# Editing an antibody against a DUF4258 domain-containing protein

The target is a DUF4258 domain-containing protein (its residues carry no prefix): MDRGFRKVRRDLINALQDGNYLHAARGSIEVKNLLATGEVSAGHLIEVIGAYKGQDHSCSAHHSVPGIAVHVLKKAGWYIKFYFIEPDVWFISVHR

The starting antibody Fv (heavy chain H: and light chain L:, each numbered sequentially): VH: EVQLQQSGAELVKPGASVKLSCTASGFTSDNVLYHWVKQRPEQGLEWIGRIFALRGTTKYDPKFQGKATITADTSSNSAYLQLSSLTSEDTAVYYCSRVDLDYLEEYWGQGTLVTVSA VL: DIQMTQSPSSLSASLGGKVTITCKASQDIGSELAWYQHKPGKGPRLLIHYASSLQPGIPSRFSGSGSGRDYSFSISNLEPEDIATYYCLQAYSPWTFGGGTKLEIK

Predicted structure:
């Protein structure tokens, strides 16, 4: 998965740099998303993600549907969950 | 529970156009993808294309460029497939699929038979 | 364009038996592979996503495996309700279905 992760990280960072990111709603359930609240900037998140490696990345098989792979990044207390709909990334969770 | 209802069977002449619909009922959101899939008699499933309803952005299999047009109307929780310049090759059952991107759930319609006959 | 080669095109098997269906992709698809059951008069039914993950409510006698380009799907303890056509789907890129496998119970 490390080869696949390098593409995922690149696409995620590019989307953040270009402002091509949105936040997924889960009905009325409040999800922790520090990027959505503004407590974490896109720039800060790019720096965090830049240090990640393939072992820090997984796909959430329980939440995936065909054509929409849900990605999870975990490292140093961060939990970042997202999926892509080109050109945008959609964040489900961004928190510590 | 979300249900996906497709429009009724169509009997149409060669050269005409047809517009099929796929409507969701129950709790819905605008953050959805709709896929359209074709099955000719005694043949397998073929993906036609999809639309991301919030953006109105589409992708098509190259085989269906110029043949198929997919649209969506979020206010009616509906997606549409328009087929133009109909030929006997377009005789098929057409299925829609709806993917809720907030809950990551997939639903399918019952299919619509289109028969192209002189 | 990713091509999916599904084998066999048809199967005949006995109740209680086991069948295995394969799909080969023209390139690595990163386990973005789903299996569908399709019965006449109904929409397709998603059984397995991400190569091996069973959908909620699908019996454990259905299973999937594989990675890269090569994927397998099996049904054990076959029941009459399993009479259907089965399709793999790659979802790494714009969707491509395999050619389908028609399963009959003899």
């Amino acid at each position: 998965m490390d080869r696949g992760f390098r593409k995922v990280r690149r696409d995620l960072i590019n989307a953040l740099q270009d402002g091509n990111y949105l936040h997924a709603a889960r009905g009325s359930i409040e999800v922790k998303n520090l990027l959505a609240t503004g407590e974490v900037s896109a720039g800060h998140l790019i720096e965090v993600i830049g240090a990640y490696k393939g072992q820090d990345h997984s796909c959430s098989a329980h939440h995936s549907v065909p054509g929409i792979a849900v990605h999870v990044l975990k490292k140093a207390g961060w939990y970042i969950k997202f999926y892509f709909i080109e050109p945008d990334v959609w964040f489900i969770s961004v928190h510590r | 529970e979300v249900q996906l209802q497709q429009s009724g069977a169509e009997l149409v002449k060669p050269g005409a156009s047809v517009k099929l619909s796929c409507t969701a009922s129950g709790f819905t959101s605008d953050n959805v993808l709709y896929h359209w899939v074709k099955q000719r008699p005694e043949q397998g499933l073929e993906w036609i294309g999809r639309i991301f309803a919030l953006r109105g952005t589409t992708k098509y299999d190259p085989k269906f460029q110029g043949k198929a047009t997919i649209t969506a109307d979020t206010s009616s929780n509906s997606a549409y497939l328009q087929l133009s310049s109909l030929t006997s090759e377009d005789t098929a059952v057409y299925y829609c699929s709806r993917v809720d991107l907030d809950y990551l759930e997939e639903y399918w319609g019952q299919g619509t038979l289109v028969t192209v006959s002189a | 364009d990713i091509q999916m080669t599904q084998s066999p095109s048809s199967l005949s098997a006995s109740l209680g038996g086991k069948v295995t269906i394969t799909c080969k992709a023209s390139q690595d698809i990163g386990s973005e592979l789903a299996w569908y059951q399709h019965k006449p008069g109904k929409g397709p039914r998603l059984l397995i996503h991400y190569a091996s993950s069973l959908q909620p409510g699908i019996p454990s006698r259905f299973s999937g495996s594989g990675s890269g380009r090569d994927y397998s799907f099996s049904i054990s303890n076959l029941e009459p309700e399993d009479i259907a056509t089965y399709y793999c789907l790659q979802a790494y890129s714009p969707w491509t279905f395999g050619g389908g496998t028609k399963l009959e119970i003899k």

Every structure and outcome here comes from a computational model, with nothing measured in the lab.

Step 1. H:L104S, in CDR-H3, makes a poorer predicted binder than the starting design. It trades a hydrophobic side chain for a small polar one, but the model places neither antibody reliably on the target, so contacts cannot explain the loss.

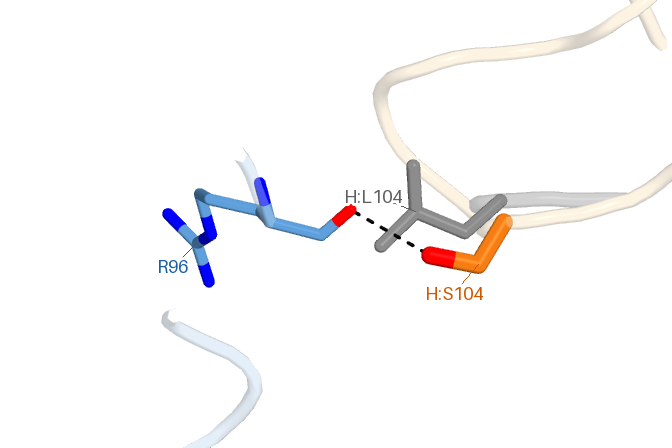
H:L104S near target R96, with the old binder overlaid on the new pose; close-ups show the old side chain in gray, the new in orange and target residues in blue. The close-ups each come from a single predicted structure, whose polar contacts are dashed; the text goes by what most predictions agree on, which may be fewer bonds.

Step 2. H:Y103W/L:L89G comes out behind the start in the prediction. The pair enlarges an aromatic ring in CDR-H3 and removes a side chain from CDR-L3. The binding mode remains uncertain, and neither edit can be singled out.

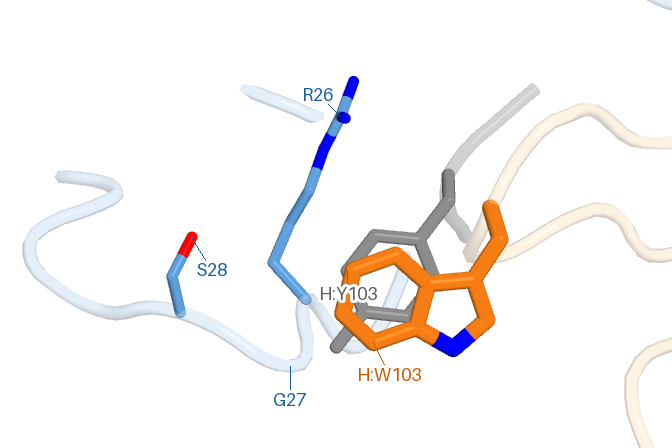
H:Y103W with target R26, G27 and S28.

Step 3. With H:L104Y, the modelled interaction gets weaker. A large aromatic, like serine, fails to improve on this leucine, again without a trustworthy structure to say why. The starting design remains the current lead.

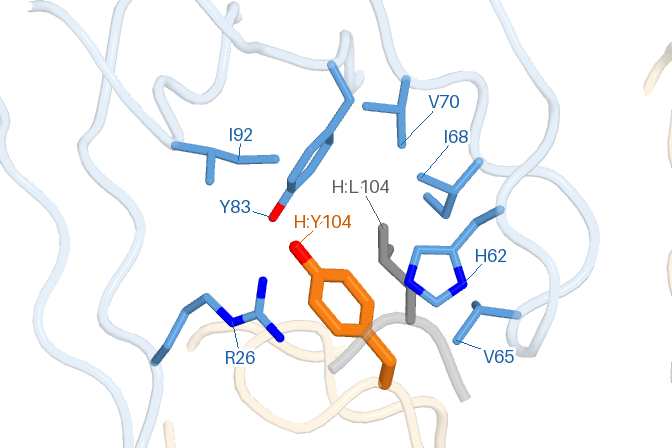
H:L104Y among target residues including V65, I68 and Y83.

Step 4. H:N31K, in CDR-H1, is expected to enhance affinity greatly and becomes the current lead. The antibody now settles into a defined pose, with the lysine resting against target W90. Its long hydrocarbon stem can cover an indole ring better than a short, polar asparagine can, which may help anchor the complex.

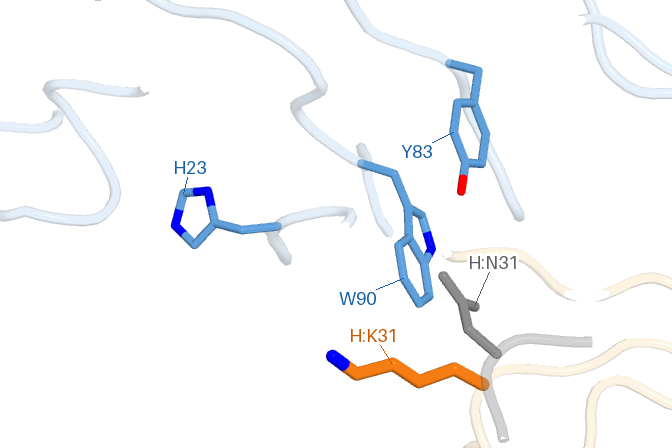
H:N31K with target H23, Y83 and W90.

Step 5. L:S53N, in CDR-L2, leaves predicted binding about the same. Serine only grazes target A61, whereas asparagine lies against it and hydrogen-bonds to its backbone. The bond may merely replace one with water, and the edit is not kept.

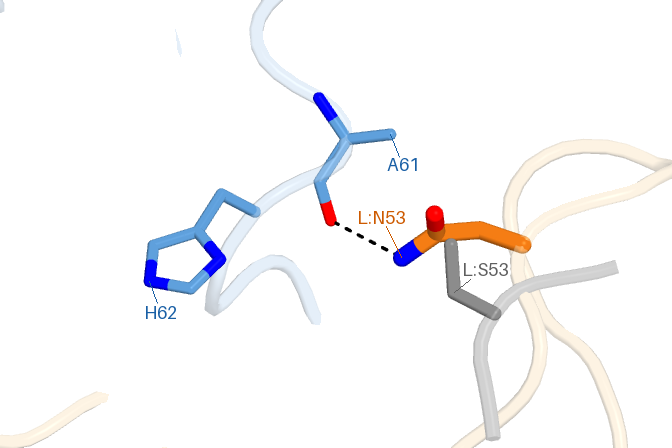
L:S53N beside target A61 and H62.

Step 6. L:P94G ends level with the current lead in the prediction. Neither residue at this CDR-L3 position holds a lasting contact with the target. Elsewhere, H:L54 gains a contact with target L22, but proline stays.

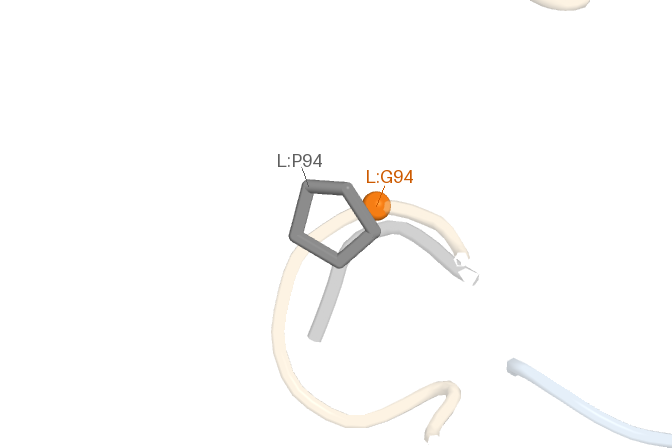
L:P94G, with no target residue close enough to draw.

Step 7. H:L33Q/H:D102E is a far poorer predicted binder. In the current lead, H:L33 of CDR-H1 sits against target I85, while H:D102 of CDR-H3 contacts target A25 and hydrogen-bonds to its backbone. After the edits, the pose is no longer reliable. Glutamine brings polarity to a hydrophobic contact, and the longer glutamate may overshoot the hydrogen bond; either or both could be responsible.

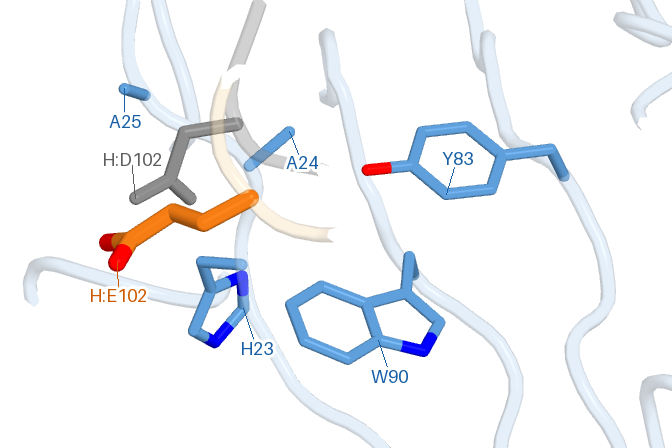
H:D102E with target residues including H23, A24 and A25.

Step 8. The modelled interaction gets much weaker with H:L101F, in CDR-H3. Leucine nestles against target I85 and W90 while its backbone hydrogen-bonds to target Y83. With phenylalanine, the model loses the defined pose. The rigid ring is probably too bulky here and may push the backbone out of bonding range.

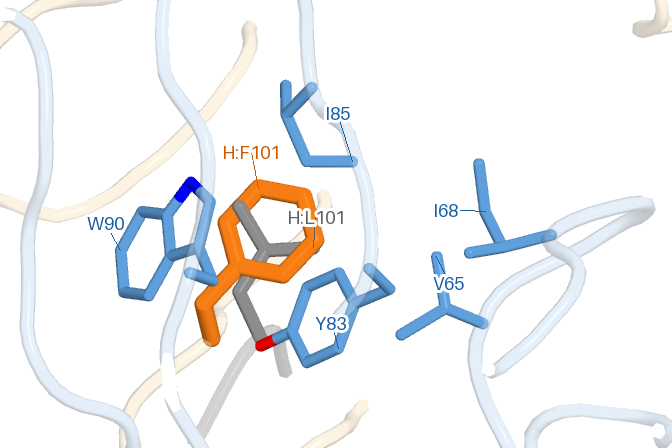
H:L101F among target residues including Y83, I85 and W90.

Step 9. H:Y103W, now alone and on the current lead, makes no real difference to predicted affinity. Both rings lie against target R26, as aromatics often do with arginine. The backbone hydrogen bond to R26 disappears, while L:Y92 picks up a contact with target R3. These changes may offset each other, and tyrosine is retained.

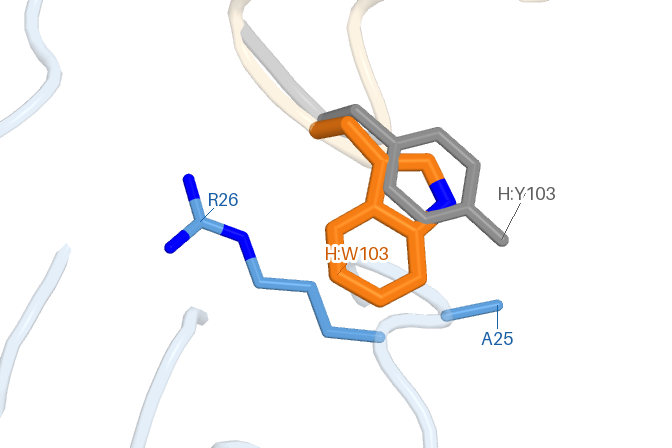
H:Y103W beside target A25 and R26.

Step 10. L:S93D, in CDR-L3, is neither a better nor a poorer predicted binder. Neither side chain engages the target consistently, so the new negative charge appears to have no partner. The current lead stands.

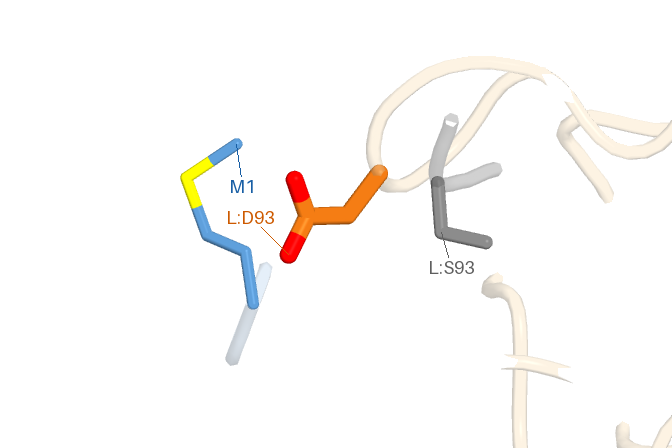
L:S93D near target M1.

Step 11. H:L104I is expected to reduce affinity. Leucine fits against target H63, I68 and Y83. Isoleucine keeps H63 and Y83 but exchanges I68 for V65, and L:H49 gains a contact with target A61. Since the two side chains are isomers, shape is the likely issue: branching nearer the backbone seems to fill this site less well.

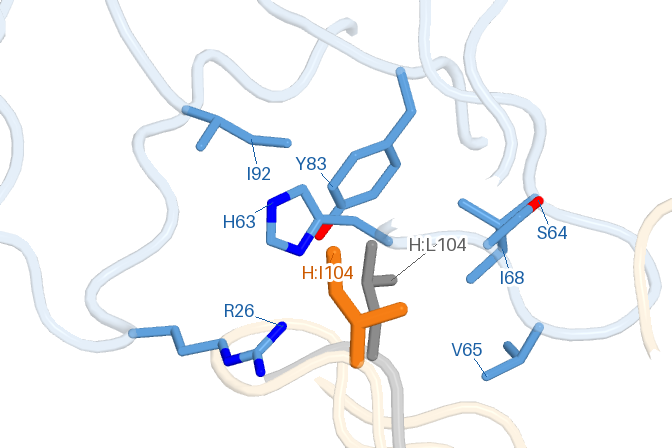
H:L104I among target residues including H63, V65, I68 and Y83.

Step 12. H:R55G, in CDR-H2, falls far behind in the prediction. Arginine forms a salt bridge with target D88, and with glycine the whole pose becomes uncertain. The lost charge pair is the likeliest cause, though glycine may also loosen the loop.

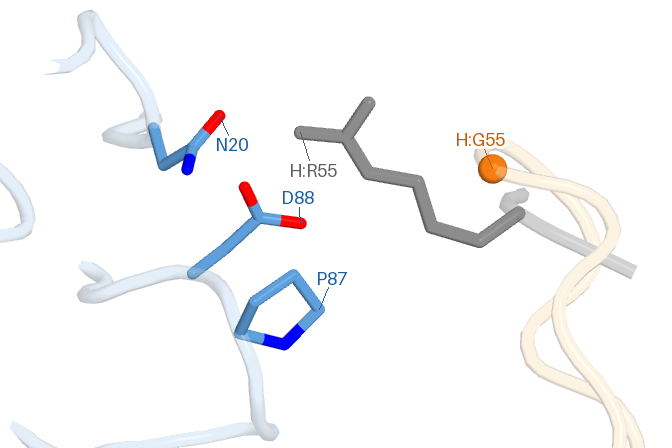
H:R55G with target N20, P87 and D88.

Step 13. Predicted affinity holds steady with L:Y50F, in CDR-L2. Phenylalanine preserves the contact with target A61 and adds target C59, while L:W95 now rests on target P66. The hydroxyl seems dispensable, but removing it brings no gain, so tyrosine stays.

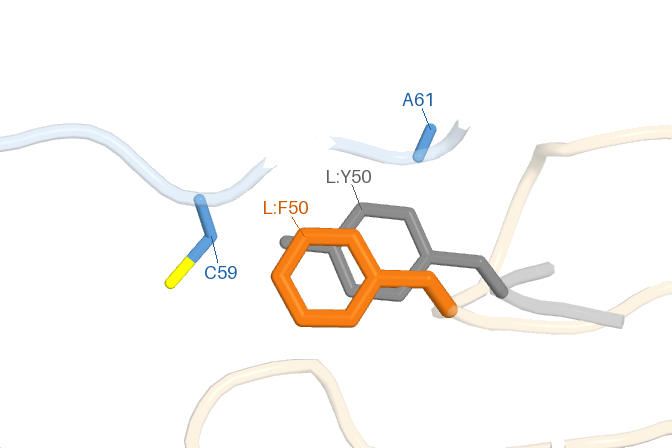
L:Y50F beside target C59 and A61.

Step 14. H:E105Q, in CDR-H3, leaves the modelled interaction essentially unchanged. Both residues merely brush target V65, suggesting that the charge matters little here. The edit is not carried forward.

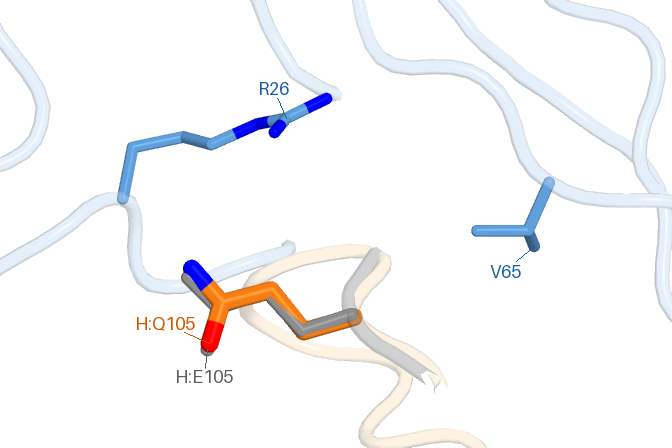
H:E105Q with target R26 and V65.

Step 15. H:F52L/L:W95H is a better predicted binder and becomes the current lead. In CDR-H2, phenylalanine presses on target I85 and W90, whereas leucine only skims them. In CDR-L3, histidine grazes target P66 and G67 much as tryptophan does. Meanwhile H:L54 gains contacts with target L22 and W90. Smaller side chains may let that neighbour settle closer, but the edits are not tested separately, so neither earns the credit alone.

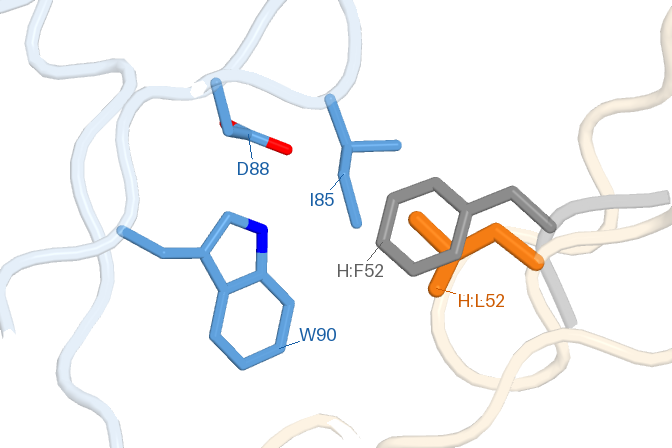
H:F52L with target I85, D88 and W90.

The best design overall carries H:N31K/H:F52L/L:W95H. It is a far better predicted binder than the start, with a moderately confident modelled interface.

Its sequence is: VH: EVQLQQSGAELVKPGASVKLSCTASGFTSDKVLYHWVKQRPEQGLEWIGRILALRGTTKYDPKFQGKATITADTSSNSAYLQLSSLTSEDTAVYYCSRVDLDYLEEYWGQGTLVTVSA VL: DIQMTQSPSSLSASLGGKVTITCKASQDIGSELAWYQHKPGKGPRLLIHYASSLQPGIPSRFSGSGSGRDYSFSISNLEPEDIATYYCLQAYSPHTFGGGTKLEIK

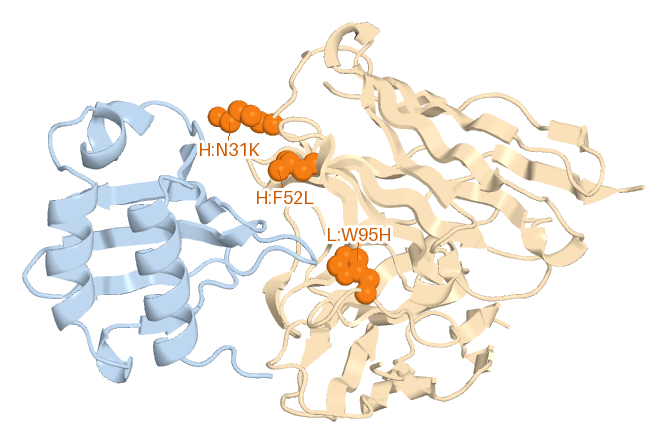
The final complex, with the target in pale blue, the binder in pale orange and side chains that differ from the start as orange spheres.

## What the predictions favor

The predictions favor aliphatic side chains on the target's strand surface around Y83, I85 and W90. H:L101 covers this patch, H:L33 meets I85, H:L54 meets L22 and W90, and H:L104 fits against I68 and Y83. Lysine at H:31 gives the largest predicted gain; in the final model it lies on W90 and hydrogen-bonds to the backbone of target H23.

Polar contacts frame the patch. Positive side chains suit the target's acidic turn, with H:R55 pairing with D88 and H:K59 with E86, though only the arginine is tested. H:D102 bonds to the backbone of target A25 and R26, and either tyrosine or tryptophan at H:103 can cover R26.

The light chain cradles target P66 with L:A34, L:Y36, L:L46, L:H49, L:L89 and L:A91, whose individual contributions are untested. The edits at L:50, L:53, L:93, L:94 and H:105 are tolerated without predicted benefit, even when they add contacts.

The predictions argue against phenylalanine at H:101, glycine at H:55, serine, tyrosine or isoleucine at H:104, and the pairs H:L33Q/H:D102E and H:Y103W/L:L89G. At the core of this interface, they favor a close fit in shape over extra bulk.